# A minibinder against a Saccharothrix dehydratase

The target is 3-hydroxyacyl-[acyl-carrier-protein] dehydratase from Saccharothrix, an enzyme of a family involved in fatty acid synthesis.

Target sequence: MIDADGIRAVLPHRPPMLLVDRVDECVDGERIRAVRQVVATEPWFAASGVPVADAYPQALMLESWAQTAGVLVTKESPNPDVLSGTVMLFGSASGVEFHGQVTAGQVMEHHVTIGRVIGDSVVAGGKTVVDGETVMTVDQIIMMFQPASVLRPQAVGKEESHA

Starting binder, 64 residues: MSSKIKLKKVEVKLERDEDGNFVVRLIEYLEEDGKPIKKERIFAVEKPESFYGLDPNDNRMKFS

Co-folded model of the target and the binder:
């Protein structure tokens, strides 16, 4: 069980783009189950007068699922500030399919299972369930661990750091 | 039998409205039973950098 504060200690995302409310089960190196309640006040519902009953954007359903994957693969070495150390970057996804819609008031239940770990890469897949029905499946997502310095160019050969 | 809907591409464009507020245009390129579907939404945001993971200018996420 990981609450909202625990998730903020692991993930760099913040509102309105922190899309995981609570982790209900986490088996290190294996699988995770987490939930996100869809609420009518999210920006993507209010921005153009979109009705509350409108379907949740598919891309954000995937993003919420991917953040759940991020908790699973980064909790052993958390880096929520992404200023130093190691960061996780998403590389690719395959077989992302949607089998239903999600609307305000419903709860997405994300299931992520690690398939393989190959060097600095983690391969995972899973699904999202709403009210007992699968609404999204992901065959494969590839995540890559990189040094945080890849986000921050460095001056080379300018002063002390010559090789 | 349910239709299969696949995500093929996502574009995220940061724009300003007439009042100067940040808005995000989210464009989803989907495929339903082999036929392309495009969905577009525009919504307000306070901090545009909060869309980590959805920024297509990063070009890191590939779909197949």
């Amino acid at each position: 069980m990981i609450d909202a504060d625990g998730i903020r200690a692991v993930l760099p995302h913040r509102p309105p783009m922190l899309l995981v409310d609570r982790v209900d089960e986490c088996v290190d190196g294996e699988r995770i189950r987490a939930v996100r309640q869809v609420v009518a006040t999210e920006p993507w519902f209010a921005a153009s007068g979109v009705p509350v009953a409108d379907a949740y954007p598919q891309a954000l359903m995937l993003e919420s699922w991917a953040q759940t994957a991020g908790v699973l693969v980064t909790k052993e070495s958390p880096n929520p500030d992404v200023l130093s150390g190691t960061v996780m970057l998403f590389g690719s996804a395959s077989g992302v399919e949607f089998h239903g819609q999600v609307t305000a008031g419903q709860v997405m239940e994300h299931h992520v299972t690690i398939g393989r770990v190959i060097g600095d890469s983690v391969v995972a897949g899973g699904k999202t369930v709403v009210d007992g029905e699968t609404v999204m499946t992901v065959d494969q997502i590839i995540m890559m661990f990189q040094p945080a310095s890849v986000l921050r160019p460095q001056a080379v050969g300018k002063e002390e750091s010559h090789a | 039998m349910s239709s299969k809907i696949k995500l093929k591409k996502v574009e995220v464009k940061l724009e300003r409205d007439e009042d100067g507020n940040f808005v995000v245009r989210l464009i989803e390129y989907l495929e339903e039973d082999g036929k392309p579907i495009k969905k577009e939404r525009i919504f307000a945001v306070e901090k545009p950098e909060s869309f980590y993971g959805l920024d297509p200018n990063d070009n890191r996420m590939k779909f197949s």

The site combined an exposed target strand, running from Gly91 to Phe98, with a largely nonpolar surface around Pro43, Trp44, Ala59 and Leu60. The binder's strands and helix lay against it. All structures and binding outcomes here came from computer prediction, with no laboratory measurement.

Each mutant was compared with the baseline, the best design up to that point. Substitutions always refer to the binder.

## Gly53 to Ile

Gly53, in the binder's helix, only grazed target Glu63. Replacing it with Ile was predicted to boost binding, and the mutant became the baseline. The binder shifted, and Ile53 rested against target Ala59 and Leu60. It probably supplied nonpolar surface that glycine lacks, although Lys62 lost its backbone hydrogen bonds to the target strand.

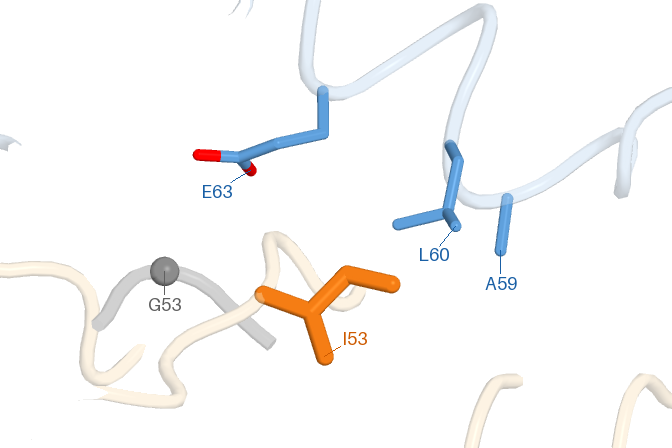
Gly53 to Ile near target Ala59, Leu60 and Glu63, with the old side chain gray, the new one orange and target residues blue. In every panel, a dashed line is a polar contact in that particular model; a bond that most other predictions lack is treated as absent in the text.

## Phe43 to Lys, Leu54 to Ile

Phe43, on the third strand, lay against target Pro43, Trp44 and Ala47. Helical Leu54 touched target Leu62 and Phe90 and made a backbone hydrogen bond with Glu63. Predicted affinity was lower, so neither substitution was kept. In a shifted pose, Lys43 lost Ala47 and Ile54 retained only the hydrogen bond. Either loss of nonpolar packing could have been responsible.

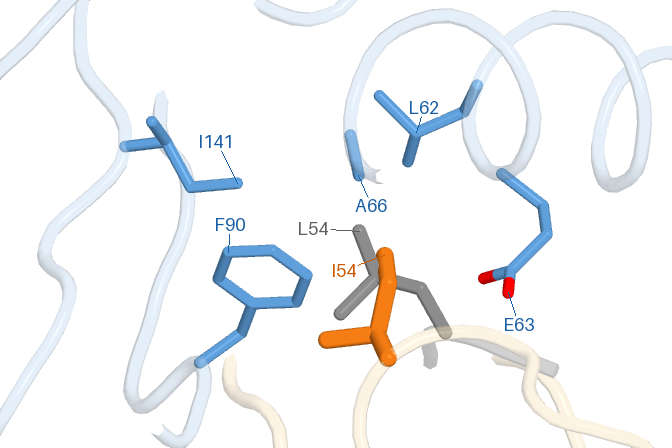
Leu54 to Ile, with target Leu62, Glu63 and Phe90.

## Ser64 to Arg

The C-terminal Ser64 had no stable target contact in this baseline. Arg left predicted binding essentially unchanged and was not adopted. It found no lasting partner either.

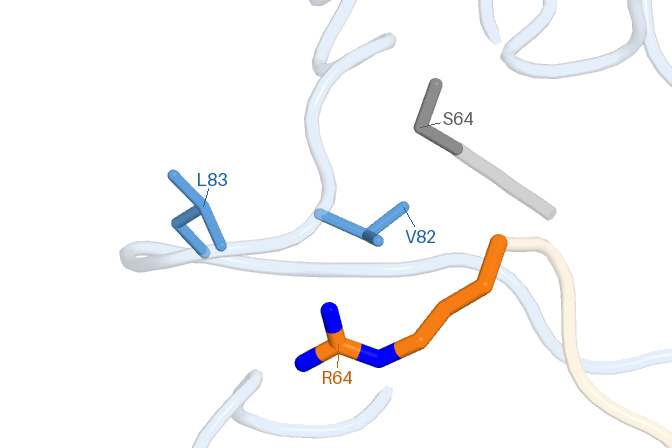
Ser64 to Arg near target Val82 and Leu83, with the old binder overlaid on the new pose.

## Leu7 to Arg, Phe51 to Arg

Leu7, on the first strand, paired its backbone with target Val96 and nestled against Val96 and Phe98. Helical Phe51 touched target Met17. The modelled interface deteriorated sharply, and the baseline stayed. No reliable binding pose emerged, plausibly because charges had replaced hydrophobic side chains at nonpolar contacts.

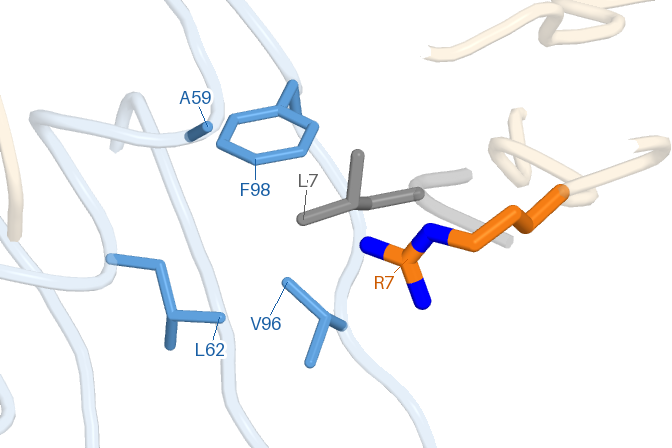
Leu7 to Arg near target Val96 and Phe98, with the mutant overlaid on the earlier pose.

## Glu28 to Phe, Met61 to Lys, Lys62 to Trp

Glu28, on the second strand, lay along target Pro57 to Ala59 and hydrogen-bonded to the backbone of Gln58 and Ala59. Loop residue Met61 touched target Phe90, while Lys62 had no consistent partner. This mutant badly underperformed in silico and was dropped. Its placement was uncertain. Phe cannot make Glu28's side-chain hydrogen bonds, a likely cost, but the other substitutions may have contributed.

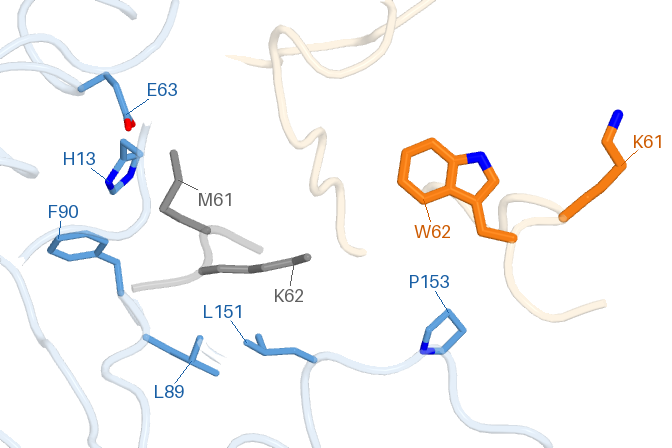
Met61 to Lys and Lys62 to Trp near target Leu89, Phe90 and Leu151, with the mutant overlaid on the earlier pose.

## Phe51 to Tyr, Lys62 to Val

Phe51 contacted target Met17, and Lys62, on the last strand, remained unengaged. Predicted affinity held level, so the baseline stood. Tyr51 kept Met17 and added target Pro16, while Val62 reached target Leu151. Keeping a ring at position 51 appeared tolerable, but the extra contacts brought no evident gain.

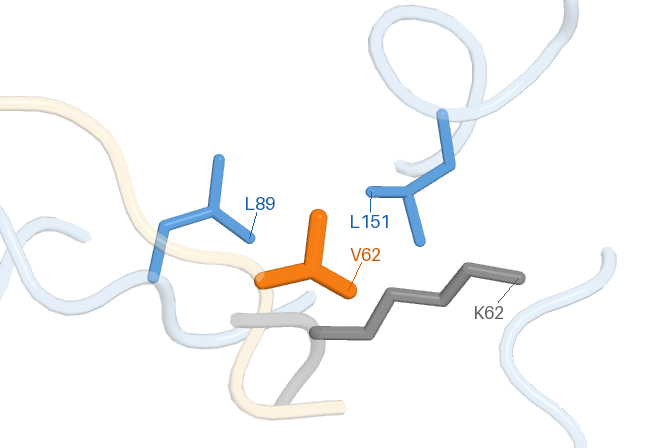
Lys62 to Val, with target Leu89 and Leu151.

## Ser50 to Asn, Asp58 to Phe

In the helix, Ser50 brushed target Met17 and Asp58 had no regular contact. The modelled interface improved, and both substitutions entered the baseline. Asn50 hydrogen-bonded to the backbone of target Pro15, and Phe58 settled against target Ala59 and Glu63. The pose moved, taking Ile53 off target Ala59 and Leu60. Exchanging an acid for a ring near Glu63 may have helped, though neither substitution was tested alone.

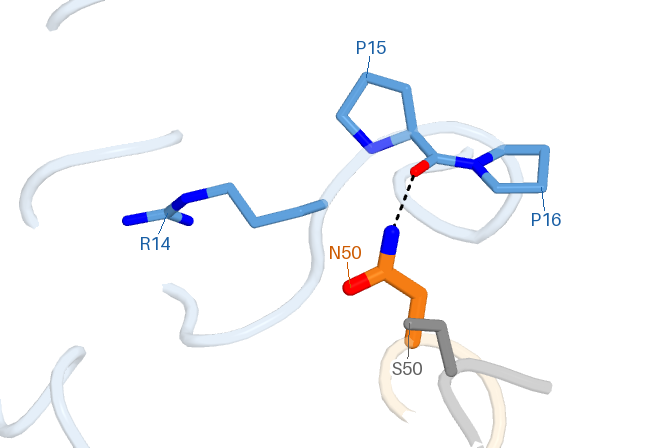
Ser50 to Asn, with target Arg14, Pro15 and Pro16.

## Glu15 to Tyr, Leu30 to Asp

Glu15, on the first strand, made no persistent target contact, whereas Leu30, on the second, leaned on target Gln58. The pair was predicted to diminish binding severely and was discarded. No dependable pose was found. Asp30 is the likelier cause, since a short, charged side chain replaces leucine's packing poorly and is unfavorable in strands.

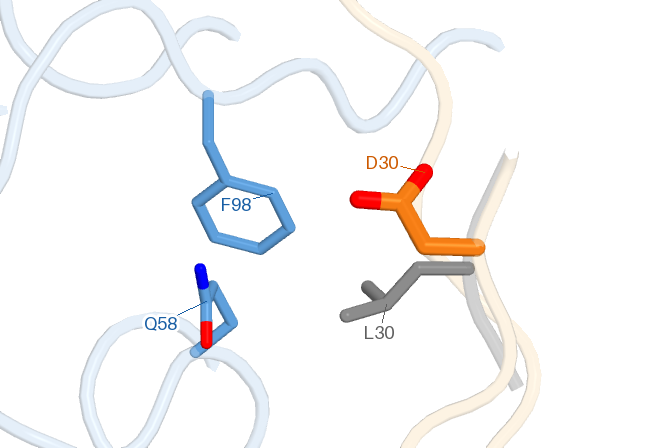
Leu30 to Asp near target Gln58 and Phe98, with the mutant overlaid on the earlier pose.

## Phe58 to Asn, Ser64 to Tyr

Phe58 covered target Ala59 and Glu63, and Ser64 now paired its backbone with target Ala93 and Gly95. The mutant underperformed in silico and was set aside. The binder moved, Asn58 held no contact, and Tyr64 traded strand pairing for target Pro12. Losing the ring, the pairing or both could explain the decline.

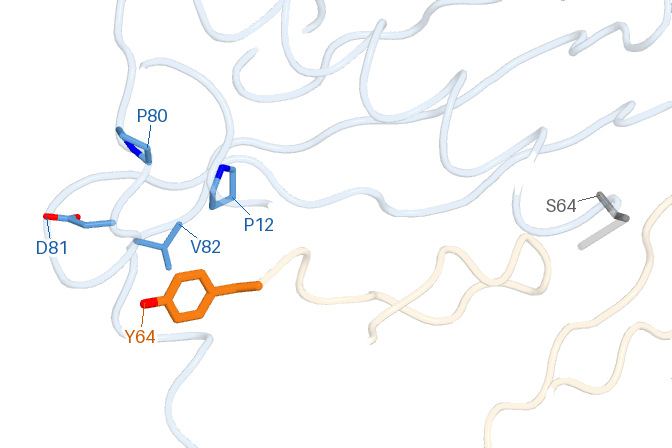
Ser64 to Tyr near target Pro12 and Val82, with the old binder overlaid on the new pose.

## Asn50 to Asp, Asn57 to Gln

Helix residues Asn50 and Asn57 hydrogen-bonded to the backbone of target Pro15 and Phe90, respectively. Asn57 also packed against Phe90. Predicted binding was about the same, and neither substitution was retained. Gln57 preserved both interactions, while Asp50 exchanged its hydrogen bond for contact with target Pro16, suggesting that bond was dispensable.

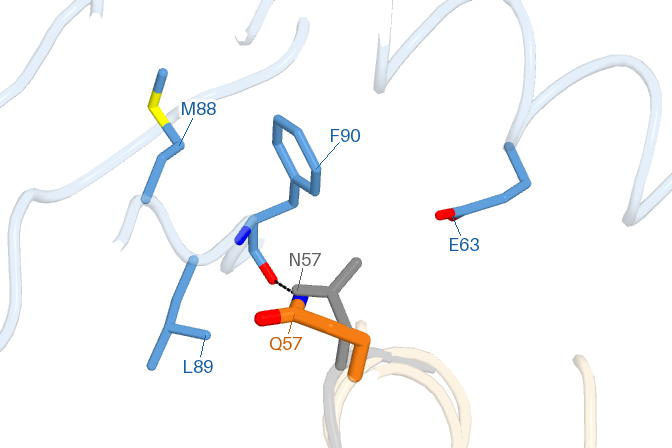
Asn57 to Gln, with target Glu63, Leu89 and Phe90.

## Ser2 to Pro, Arg16 to Glu

Neither Ser2, near the N-terminus, nor Arg16, on the first strand, steadily engaged the target. The mutant matched the baseline in silico without replacing it. Both new residues also lacked partners, probably why even a charge reversal mattered little.

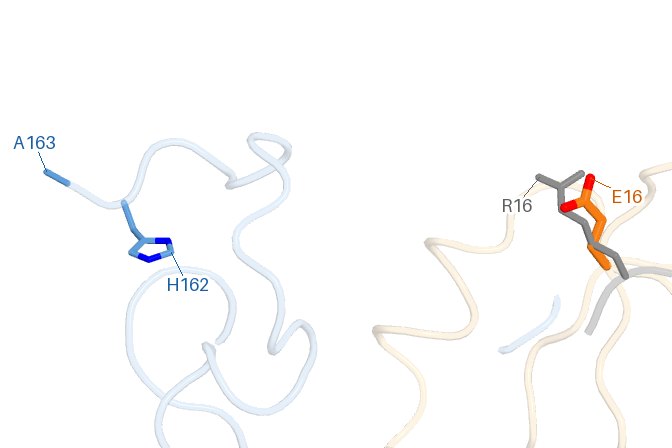
Arg16 to Glu, with target His162 and Ala163.

## Glu40 to Ile, Ala44 to Val

On the third strand, Glu40 skimmed target Ser48 to Val50, and Ala44 skimmed target Pro43. The modelled interface was no better or worse, and the baseline remained. Ile40 and Val44 made only glancing contacts, apparently too peripheral for added hydrophobicity to help.

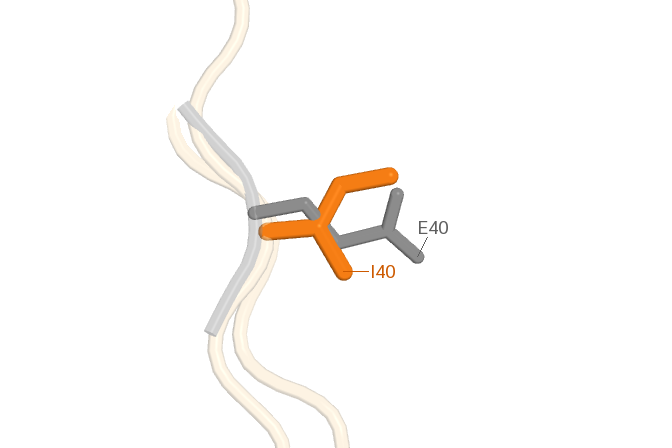
Glu40 to Ile, with no target residue near enough to draw.

## Arg41 to Tyr, Pro56 to Ala

Arg41, on the third strand, contacted target Ala47, Val50 and Pro57 and hydrogen-bonded to the Ala55 backbone. Helical Pro56 was only lightly in contact with target Leu151. Predicted affinity was higher, making this the baseline. Tyr41 kept Ala47 and Pro57, Ala56 met target Leu89, and Phe58 moved from target Glu63 to Leu62. A ring may suit that nonpolar patch, and removing proline may have relaxed the helix.

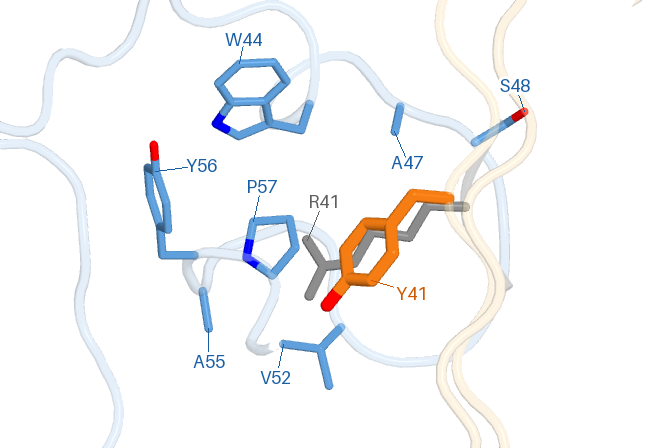
Arg41 to Tyr, with target Trp44, Ala47, Ala55 and Pro57.

## Leu54 to Val

Leu54 now sat against target Met17, Leu60 and Glu63. Val was predicted to diminish binding, so Leu stayed. Val54 no longer reached Leu60, and nearby Ala56 and Phe58 lost target Leu89 and Leu62, respectively. Together with the earlier Ile mutant, this suggested that β-branched side chains fit here less well than leucine.

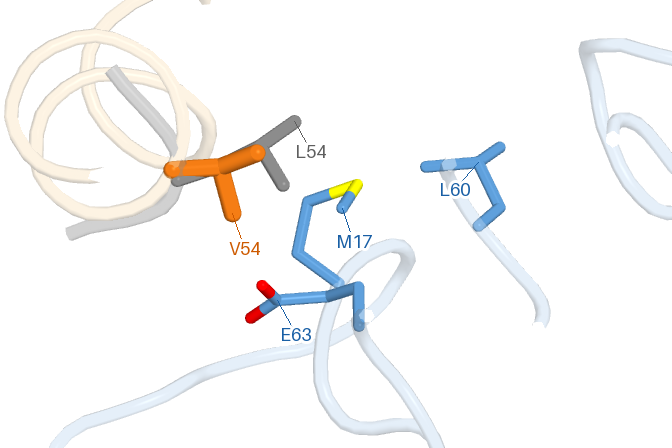
Leu54 to Val, with target Met17, Leu60 and Glu63.

## Lys6 to Met, Asp55 to Val, Met61 to Ala

Lys6, on the first strand, lay against target Glu97, and helical Asp55 had no fixed partner. Met61 touched target Phe90, Ser92, Ala93 and Ile141. The mutant outperformed the baseline in silico and replaced it. Met6 kept Glu97, Val55 stayed unengaged, and Ala61 retained only Phe90. These contacts did not explain the gain.

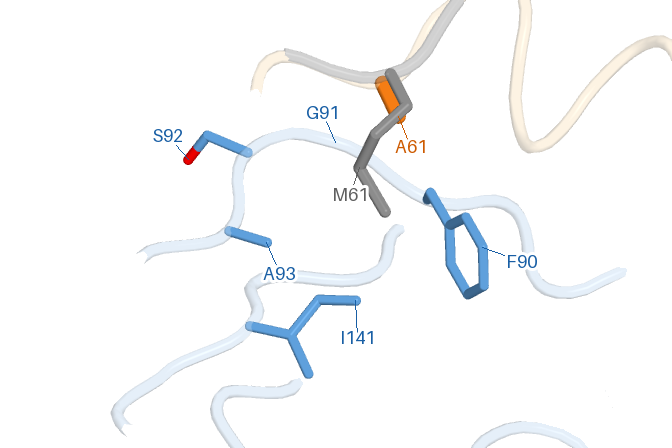
Met61 to Ala, with target Phe90, Ser92, Ala93 and Ile141.

## Val10 to Leu, Tyr52 to Ile

Val10, on the first strand, contacted target Ala59, and helical Tyr52 just reached target Leu151. Predicted affinity was far lower, and both substitutions were rejected. Leu10 kept Ala59, while Ile52 engaged target Pro12, His13, Val82 and Leu151. However, the binder shifted, pulling Tyr41 and Phe43 off target Ala47 and breaking Asn50's hydrogen bond. The new packing may have displaced better interactions.

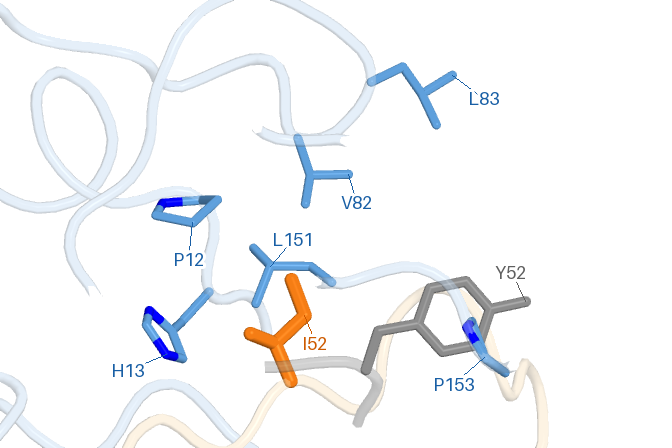
Tyr52 to Ile, with target Pro12, His13, Val82 and Leu151.

## The resulting design

The best design carried Met6, Tyr41, Asn50, Ile53, Val55, Ala56, Phe58 and Ala61. It far outperformed the starting binder in silico, with a confidently modelled interface.

Final sequence: MSSKIMLKKVEVKLERDEDGNFVVRLIEYLEEDGKPIKKEYIFAVEKPENFYILVANFNRAKFS

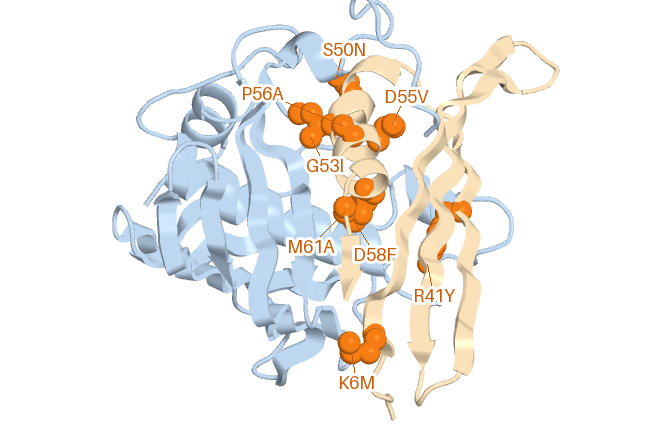
The final complex, with the target pale blue, the binder pale orange and side chains differing from the start as orange spheres.

## What this target wants from a binder

The predictions favored backbone pairing along the target's exposed strand, through binder Ile5, Leu7, Lys62 and Ser64, with hydrophobic Ile5, Leu7 and Phe63 covering target Val96 and Phe98. Around target Gln58, they favored keeping Glu28 for hydrogen bonds and Leu30 for packing. Aromatic residues at binder positions 41 and 43 suited the patch around target Ala47.

On the helix, the models preferred Ile53, which finally lay against target Pro12, His13 and Leu151, and Leu54 against target Met17 and Leu60. They also supported rings at 51 and 58 and an amide at 57. Only the preferences at 53 and 54 rested on single substitutions.

The predictions argued against charges at binder positions 7, 30, 43 and 51, β-branching at 54, and new packing that displaces established contacts.